# Designing a minibinder against an RHS repeat protein

The target is an RHS repeat protein from Lachnospiraceae, possibly a single domain of it.

Target sequence: MSYIYDENGWLQEIKGELHSKGQTTEKVLRSYTYDTFGRLVKTVTTDYKKNDQTKTITYTYDNVGNRLKEDDGTTTTSYTYNGLDQLKTSTKKKELR

Starting binder: SNGGVVQEPDLIQFQVRLPQLLKAMGVSKKTRIKIMKKVLKILLKMSDDMELDKKQFKKFAKAVEKLVLKIAKLSKKDRKKFKKKLKKLMRKAQ

Backbone model:
């Protein structure tokens, strides 16, 4: 396992070794994208055992840093908070095919 | 929902906030990098999927505290400040 940090010192990538056809290659397992405030806005995960299937999750935030939405491309999860920034509701909305 | 599981975005956000706390407490960049590499090794040894249940997260939090206090060489006053601020960061991750 190797870890790649961006210029801000934030974890950008996690890499692992893949052994295939007698070769060892280093592949990105997880990558992370941040806004200018250091809040996580996107993850990309790759499963090399499942035909290099990727999963992308995006995140949005309110002005005080509470997570408002998560979107994995199929399901959007939305959150609300009370006046003490405590989680009040969590609502999932699945895109029907 | 965080019904007993600390999920990846919260753990990654902790990974962003911890070095910021250490910088604010005067810990050198070289020492912060050393600490963060060890913290990530602990996390990935405990979980392959970047999620921790409450029991695992408490173990993780204690391991991080011990690691920082061992490596960062904080003053007695700053060790107390660090413990208090670390507890706050851990609550935010839950």
């Amino acid at each position: 396992m190797s870890y790649i940090y961006d210029e801000n010192g934030w974890l950008q990538e996690i890499k692992g070794e893949l052994h295939s056809k007698g070769q060892t290659t280093e592949k990105v397992l997880r990558s992370y994208t941040y806004d200018t405030f250091g809040r996580l806005v996107k993850t990309v995960t790759t499963d090399y055992k499942k035909n290099d299937q990727t999963k992308t999750i995006t995140y949005t935030y309110d002005n005080v840093g509470n997570r408002l939405k998560e979107d994995d491309g199929t399901t959007t999860t939305s959150y609300t908070y009370n006046g003490l920034d405590q989680l009040k509701t969590s609502t999932k909305k699945k895109e029907l095919r | 929902s965080n019904g007993g599981v600390v999920q990846e975005p919260d753990l990654i956000q902790f990974q962003v906030r911890l070095p910021q706390l250490l910088k604010a407490m005067g810990v050198s960049k070289k020492t912060r990098i050393k600490i963060m590499k060890k913290v990530l090794k602990i996390l990935l040894k405990m979980s392959d999927d970047m999620e921790l249940d409450k029991k695992q997260f408490k173990k993780f939090a204690k391991a991080v505290e011990k690691l920082v206090l061992k490596i960062a060489k904080l003053s007695k006053k700053d060790r107390k400040k660090f413990k208090k601020k670390l507890k706050k960061l851990m609550r935010k991750a839950q």

Nothing here is measured in a lab: every structure and every outcome is a computed prediction.

## The face of helix 1

Does changing the binder's Asp10→Ser and Val16→Phe improve on the starting design? No, predicted binding falls sharply. Both residues lie on helix 1, where Asp10 forms a salt bridge with target Arg67 and Val16 rests against target Trp10, Tyr34 and Gly38. Serine drops the charge and phenylalanine adds bulk, but the variant has no reliable placement on the target, and we cannot divide the blame.

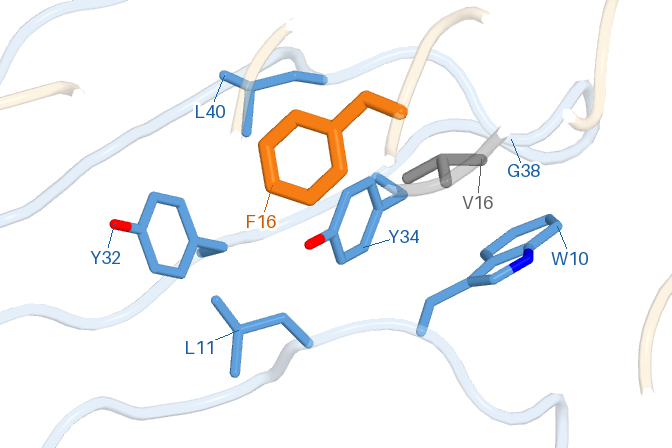
Val16→Phe near target Trp10, Tyr34 and Gly38, with the old side chain gray, the new one orange and target residues blue. The close-ups each come from a single predicted structure, whose polar contacts are dashed; the description keeps to bonds found in a majority of the models.

Is Asp10→Asn alone better, worse or a tie? Far worse, by prediction, and again no dependable complex emerges. Asparagine is nearly the size of aspartate but neutral, which suggests that target Arg67 needs a negative partner here.

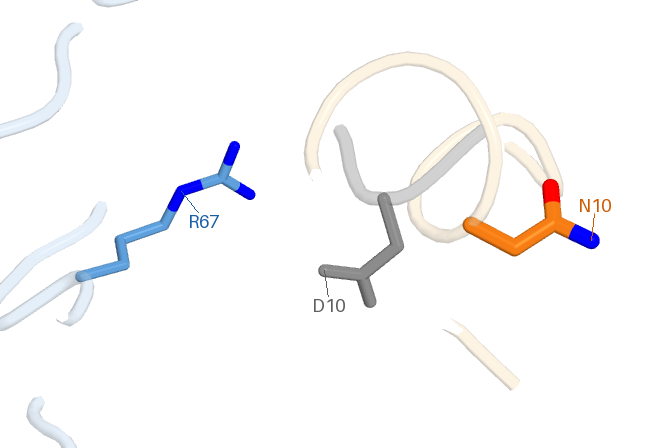
Asp10→Asn beside target Arg67.

## Helix 2 at target Tyr5

Is Met36→Gly worth pursuing? Yes, it is predicted to bind better. On helix 2, methionine only grazes target Tyr5, as does glycine, but the neighbouring binder Lys37 now lies against that ring. Removing the long side chain may give the lysine room to settle. This variant becomes the current lead.

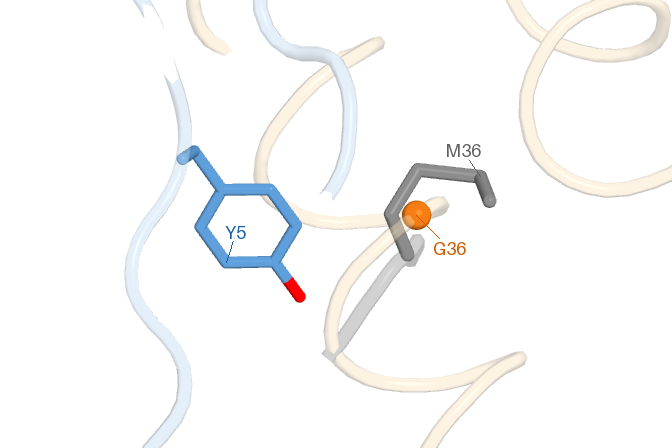
Met36→Gly near target Tyr5.

## Helix 1 and the adjoining contacts

Does Glu8→Trp disrupt the association? Yes, severely in the prediction. Glu8, on helix 1, makes a salt bridge with target Arg30 and a hydrogen bond to target Tyr32. Tryptophan cannot reproduce that pairing, which may be why the binder finds no convincing position.

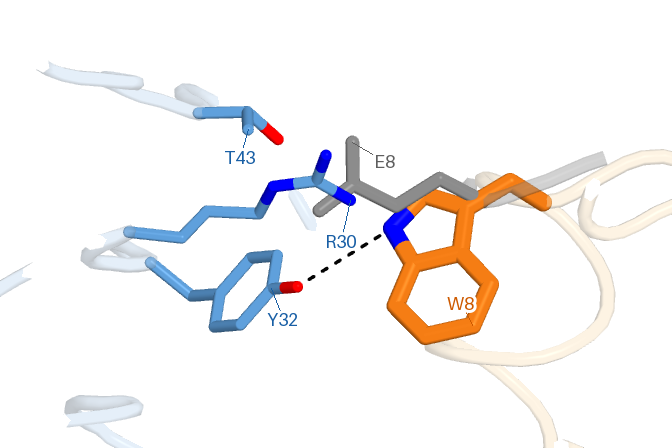
Glu8→Trp with target Arg30, Tyr32 and Thr43.

Does Val16→Met improve on the current lead? No, computed binding declines steeply. Methionine touches the same target residues as valine, Trp10, Tyr34 and Gly38, and binder Gln7 gains a hydrogen bond to target Arg67. However, binder Gln13 loses its hydrogen bonds to the backbone of target Gly38 and Leu40. The longer side chain probably nudges the helix out of place, so a change can keep its own contacts and still cost a neighbour's.

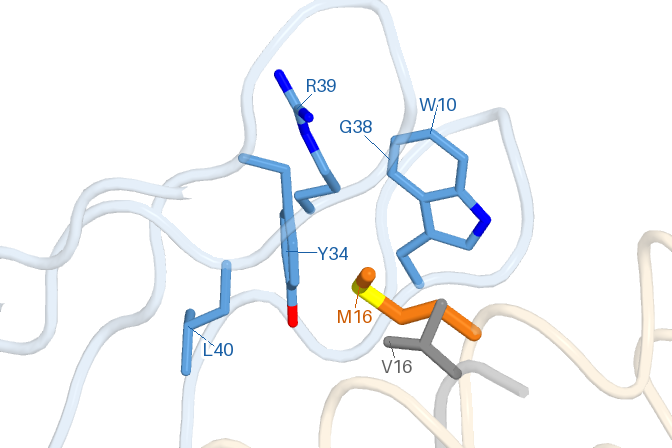
Val16→Met among target Trp10, Tyr34, Gly38 and Leu40.

How do Gln13→Trp and Val16→Tyr fare together: better, worse or level? They are predicted to be far worse, with no trustworthy arrangement of the complex. Large rings replace both the amide that bonds to the target backbone and the compact valine. Crowding is plausible, although this round cannot tell us which ring does the harm.

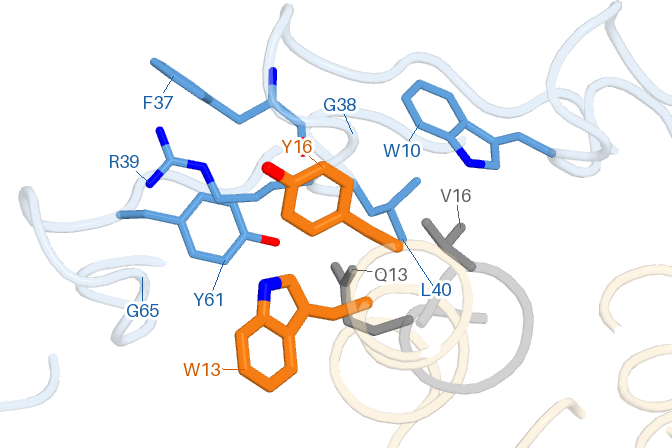
Gln13→Trp and Val16→Tyr near target Trp10, Phe37, Gly38 and Leu40.

Are Pro9→Ala and Met50→Ile worth taking further? Yes, the pair is expected to bind better and joins the current lead. On helix 1, proline touches target Tyr59 and Arg67, while alanine keeps only Tyr59. In a binder loop, isoleucine leans on target Arg30 just as methionine does. Binder Arg17 gains a hydrogen bond to the backbone of target Phe37, and binder Val16 loses touch with Gly38. A small resettling of helix 1 could explain the gain, but neither change can claim it alone.

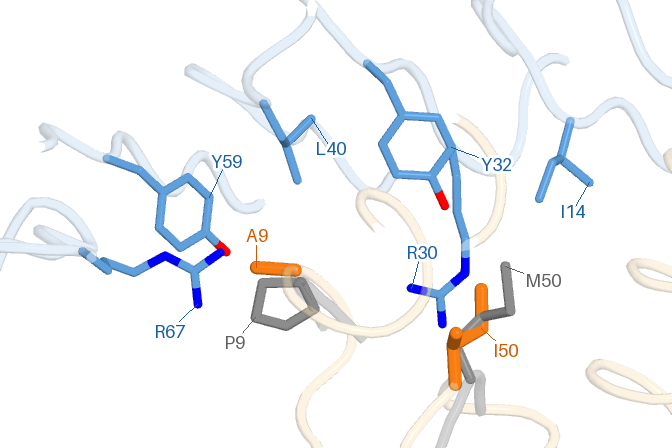
Pro9→Ala and Met50→Ile with target Arg30, Tyr59 and Arg67.

Do Glu8→Arg and Gln13→Lys disturb the association? Yes, it is predicted to suffer badly, and the binder's placement becomes uncertain. Arginine puts a positive charge where glutamate pairs with target Arg30, so repulsion is likely. Lysine may also be a poor substitute for Gln13's bonds to the target backbone, but the two effects are not separated.

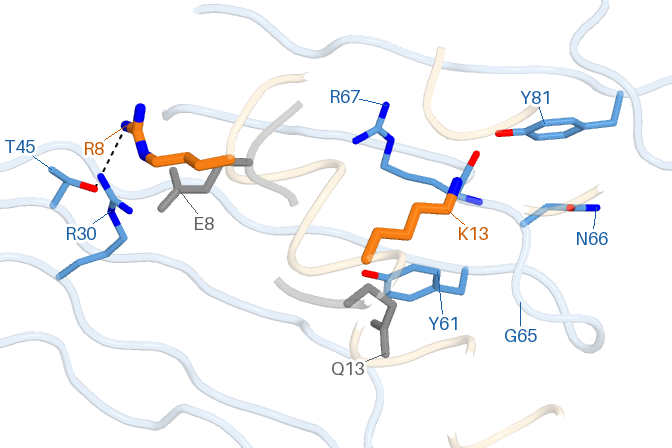
Glu8→Arg and Gln13→Lys near target Arg30, Tyr61 and Arg67.

## Helix 3

Does Gln56→Glu improve binding? No, it is predicted to be on a par with the current lead, which stays. Neither side chain makes lasting contact with the target from helix 3, so the added charge presumably has no partner there.

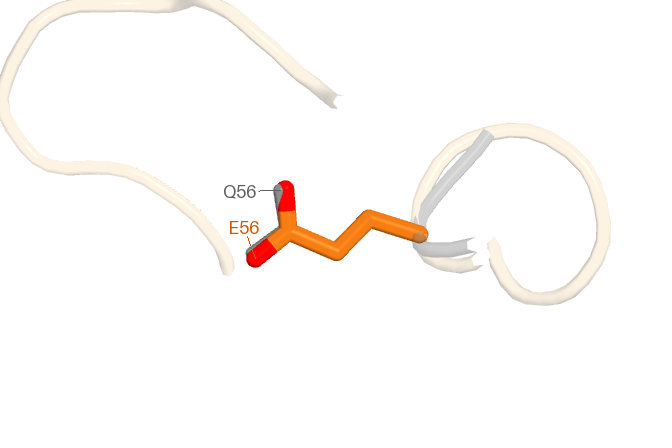
Gln56→Glu, with no target residue close enough to draw.

## Helix 2 and the binder's loops

Is the binder's Leu40→Val a gain, a loss or a tie? A predicted gain, and it is carried forward. Leucine on helix 2 sits against target Tyr3 and Leu11, whereas valine meets Tyr5 and Leu11. Binder Gln15 gains hydrogen bonds to target Tyr34 and the backbone of Leu11, and binder Val16 recovers its contact with Gly38. The backbone of binder Asp48 gives up a hydrogen bond to target Arg30. The shorter hydrophobic side chain seems to let helix 1 sit more snugly.

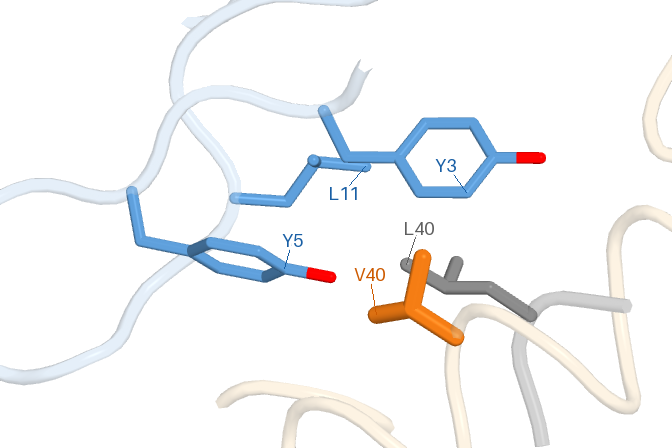
The binder's Leu40→Val with target Tyr3, Tyr5 and Leu11.

Are Lys37→Arg and Asp49→Glu worth pursuing? Not for binding, which is computed to be about the same, so neither is kept. Arginine preserves lysine's contact with target Tyr5. In the loop, aspartate only brushes target Arg30, while the longer glutamate reaches it to form a salt bridge. That bridge may add little because binder Glu8 already pairs with Arg30, or the two changes may offset each other.

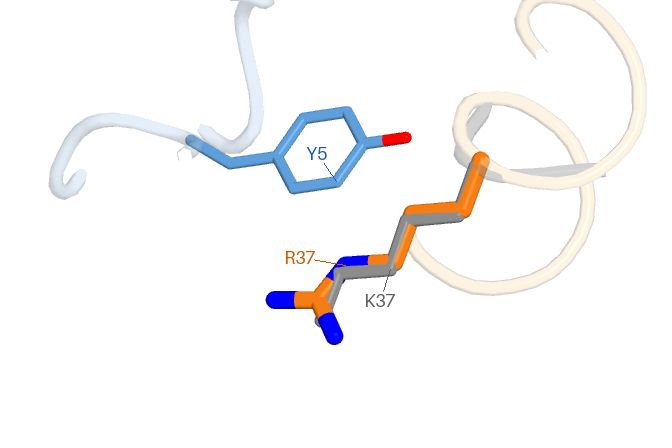
Lys37→Arg against target Tyr5.

Does Gly3→Asn disrupt the association? No, it is essentially unaffected in the prediction. This loop position near the start of the binder has no steady hold on the target with either residue, and glycine stays.

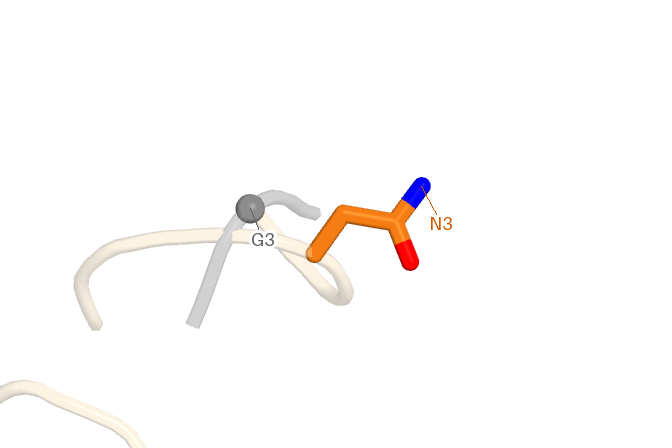
Gly3→Asn, with no target residue near enough to show.

## Contacts with target Arg30, Tyr32 and Tyr5

Do Glu8→Lys and Lys37→Leu improve on the current lead? No, predicted binding drops heavily, and no credible complex is found. The first reverses the charge facing target Arg30 and Tyr32, and the second removes the charge beside target Tyr5. Either could matter.

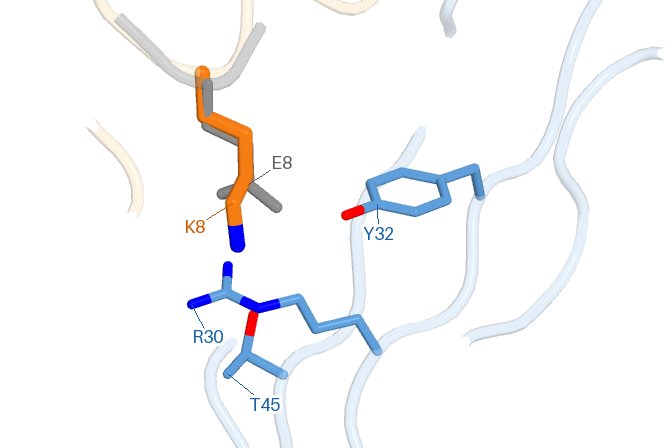
Glu8→Lys near target Arg30 and Tyr32, with the variant laid onto the earlier design's pose.

Where does Lys37→Met land: better, worse or level? Worse, according to the prediction. Methionine still rests on target Tyr5, so the contacts alone do not explain the loss. Since the arginine variant holds level, a positive charge may help here, perhaps through attraction to the aromatic ring.

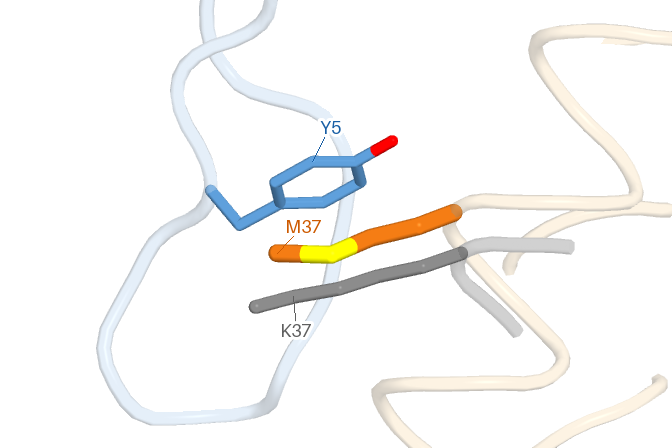
Lys37→Met against target Tyr5.

Is Glu8→Lys on its own worth pursuing? No, it is predicted to bind far worse. Glutamate's salt bridge to target Arg30 and its hydrogen bond and packing with Tyr32 all vanish, and lysine finds no steady partner. Binder Ile12 and Val16 leave target Tyr34, and binder Arg17 loses its bond to the Phe37 backbone, although binder Gln15 picks up target Trp10. Charge reversal appears to unseat much of helix 1, and it suffices for a large loss without Lys37→Leu.

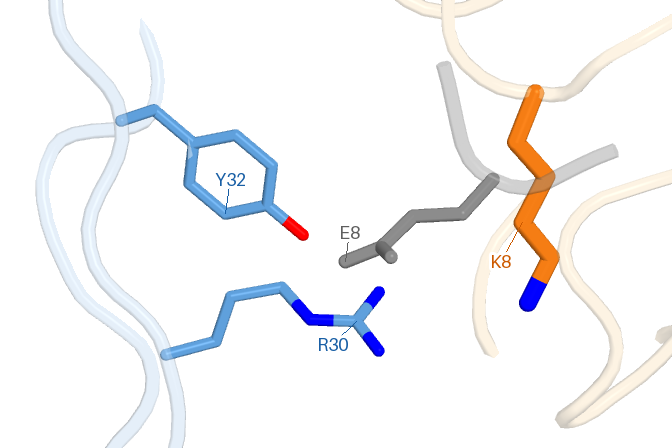
Glu8→Lys with target Arg30 and Tyr32.

Does Glu8→Trp disrupt the association when made in the current lead? Yes, the predicted loss is again large. Tryptophan does lie against target Tyr32, but the hydrogen bond and the Arg30 salt bridge are gone. Binder Ile12 loses target Tyr32 and Tyr34, and binder Gln13 loses its bond to the backbone of target Leu40, while binder Gln15 gains contact with target Trp10. Aromatic packing seems unable to replace the acid.

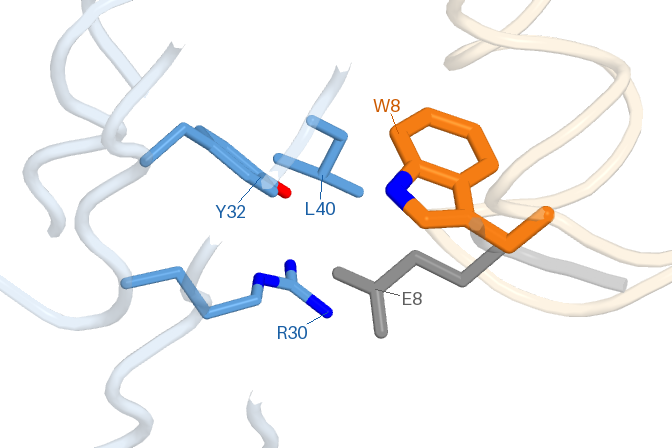
Glu8→Trp with target Arg30, Tyr32 and Leu40.

## Contacts with target Trp10 and Tyr3

Do Pro19→Ser and Lys41→Ser improve binding? No, the prediction is about level, and the current lead stays. On helix 1, serine makes a hydrogen bond to target Trp10 where proline has no steady contact. On helix 2, serine gives up lysine's packing on target Tyr3. Binder Lys29 also gains a hydrogen bond to the backbone of target Glu7. The gains and the loss may cancel, or each may count for little.

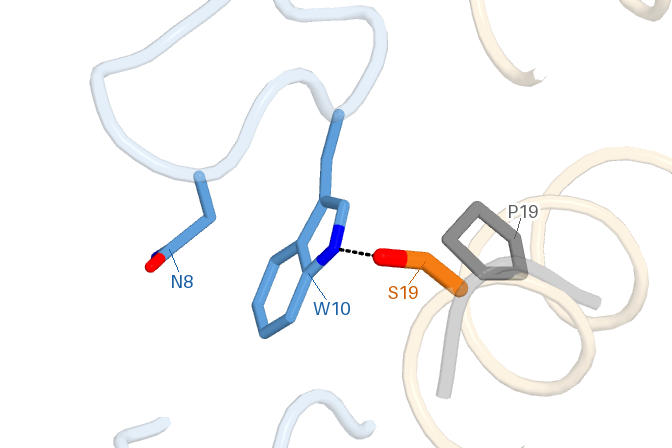
Pro19→Ser near target Asn8 and Trp10.

## What the target wants

The best design carries Pro9→Ala, Met36→Gly, Leu40→Val and Met50→Ile. It is predicted to bind far better than the starting design, with a confidently modelled interface.

Final binder: SNGGVVQEADLIQFQVRLPQLLKAMGVSKKTRIKIGKKVVKILLKMSDDIELDKKQFKKFAKAVEKLVLKIAKLSKKDRKKFKKKLKKLMRKAQ

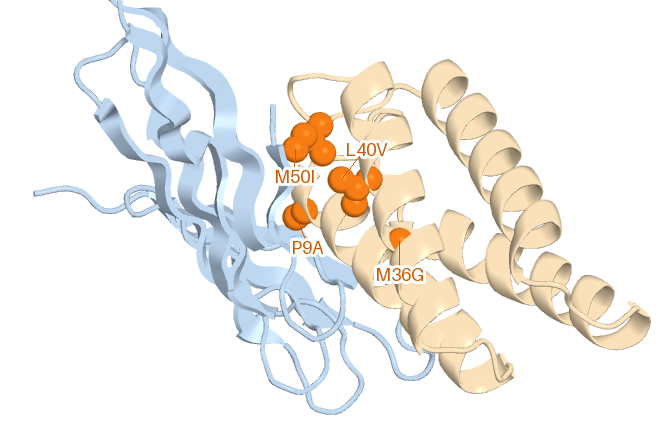
The final complex, with the target pale blue, the binder pale orange and side chains that differ from the start as orange spheres.

The predictions favor two acids on the binder's helix 1: Glu8 for target Arg30 and Tyr32, and Asp10 for target Arg67. Between and beyond them, Ala9 meets target Tyr59, and the hydrophobic Ile12 and compact Val16 fit against the aromatic surface of target Tyr32, Tyr34 and Trp10. Binder Gln13, Gln15, Arg17 and Gln20 supply hydrogen bonds to the target backbone, though none is changed on its own.

On helix 2, the predictions favor Gly36 over methionine, Val40 over leucine and probably a positive residue at 37, all near target Tyr5. Binder Lys41 and Leu44 cover target Tyr3, and Ile50 in the loop rests on target Arg30.

The changes to avoid are those that neutralize or reverse the helix 1 acids, enlarge Val16 or cost Gln13 its backbone bonds. An extra polar contact does not guarantee a predicted gain, and the changes tried away from the interface make little difference.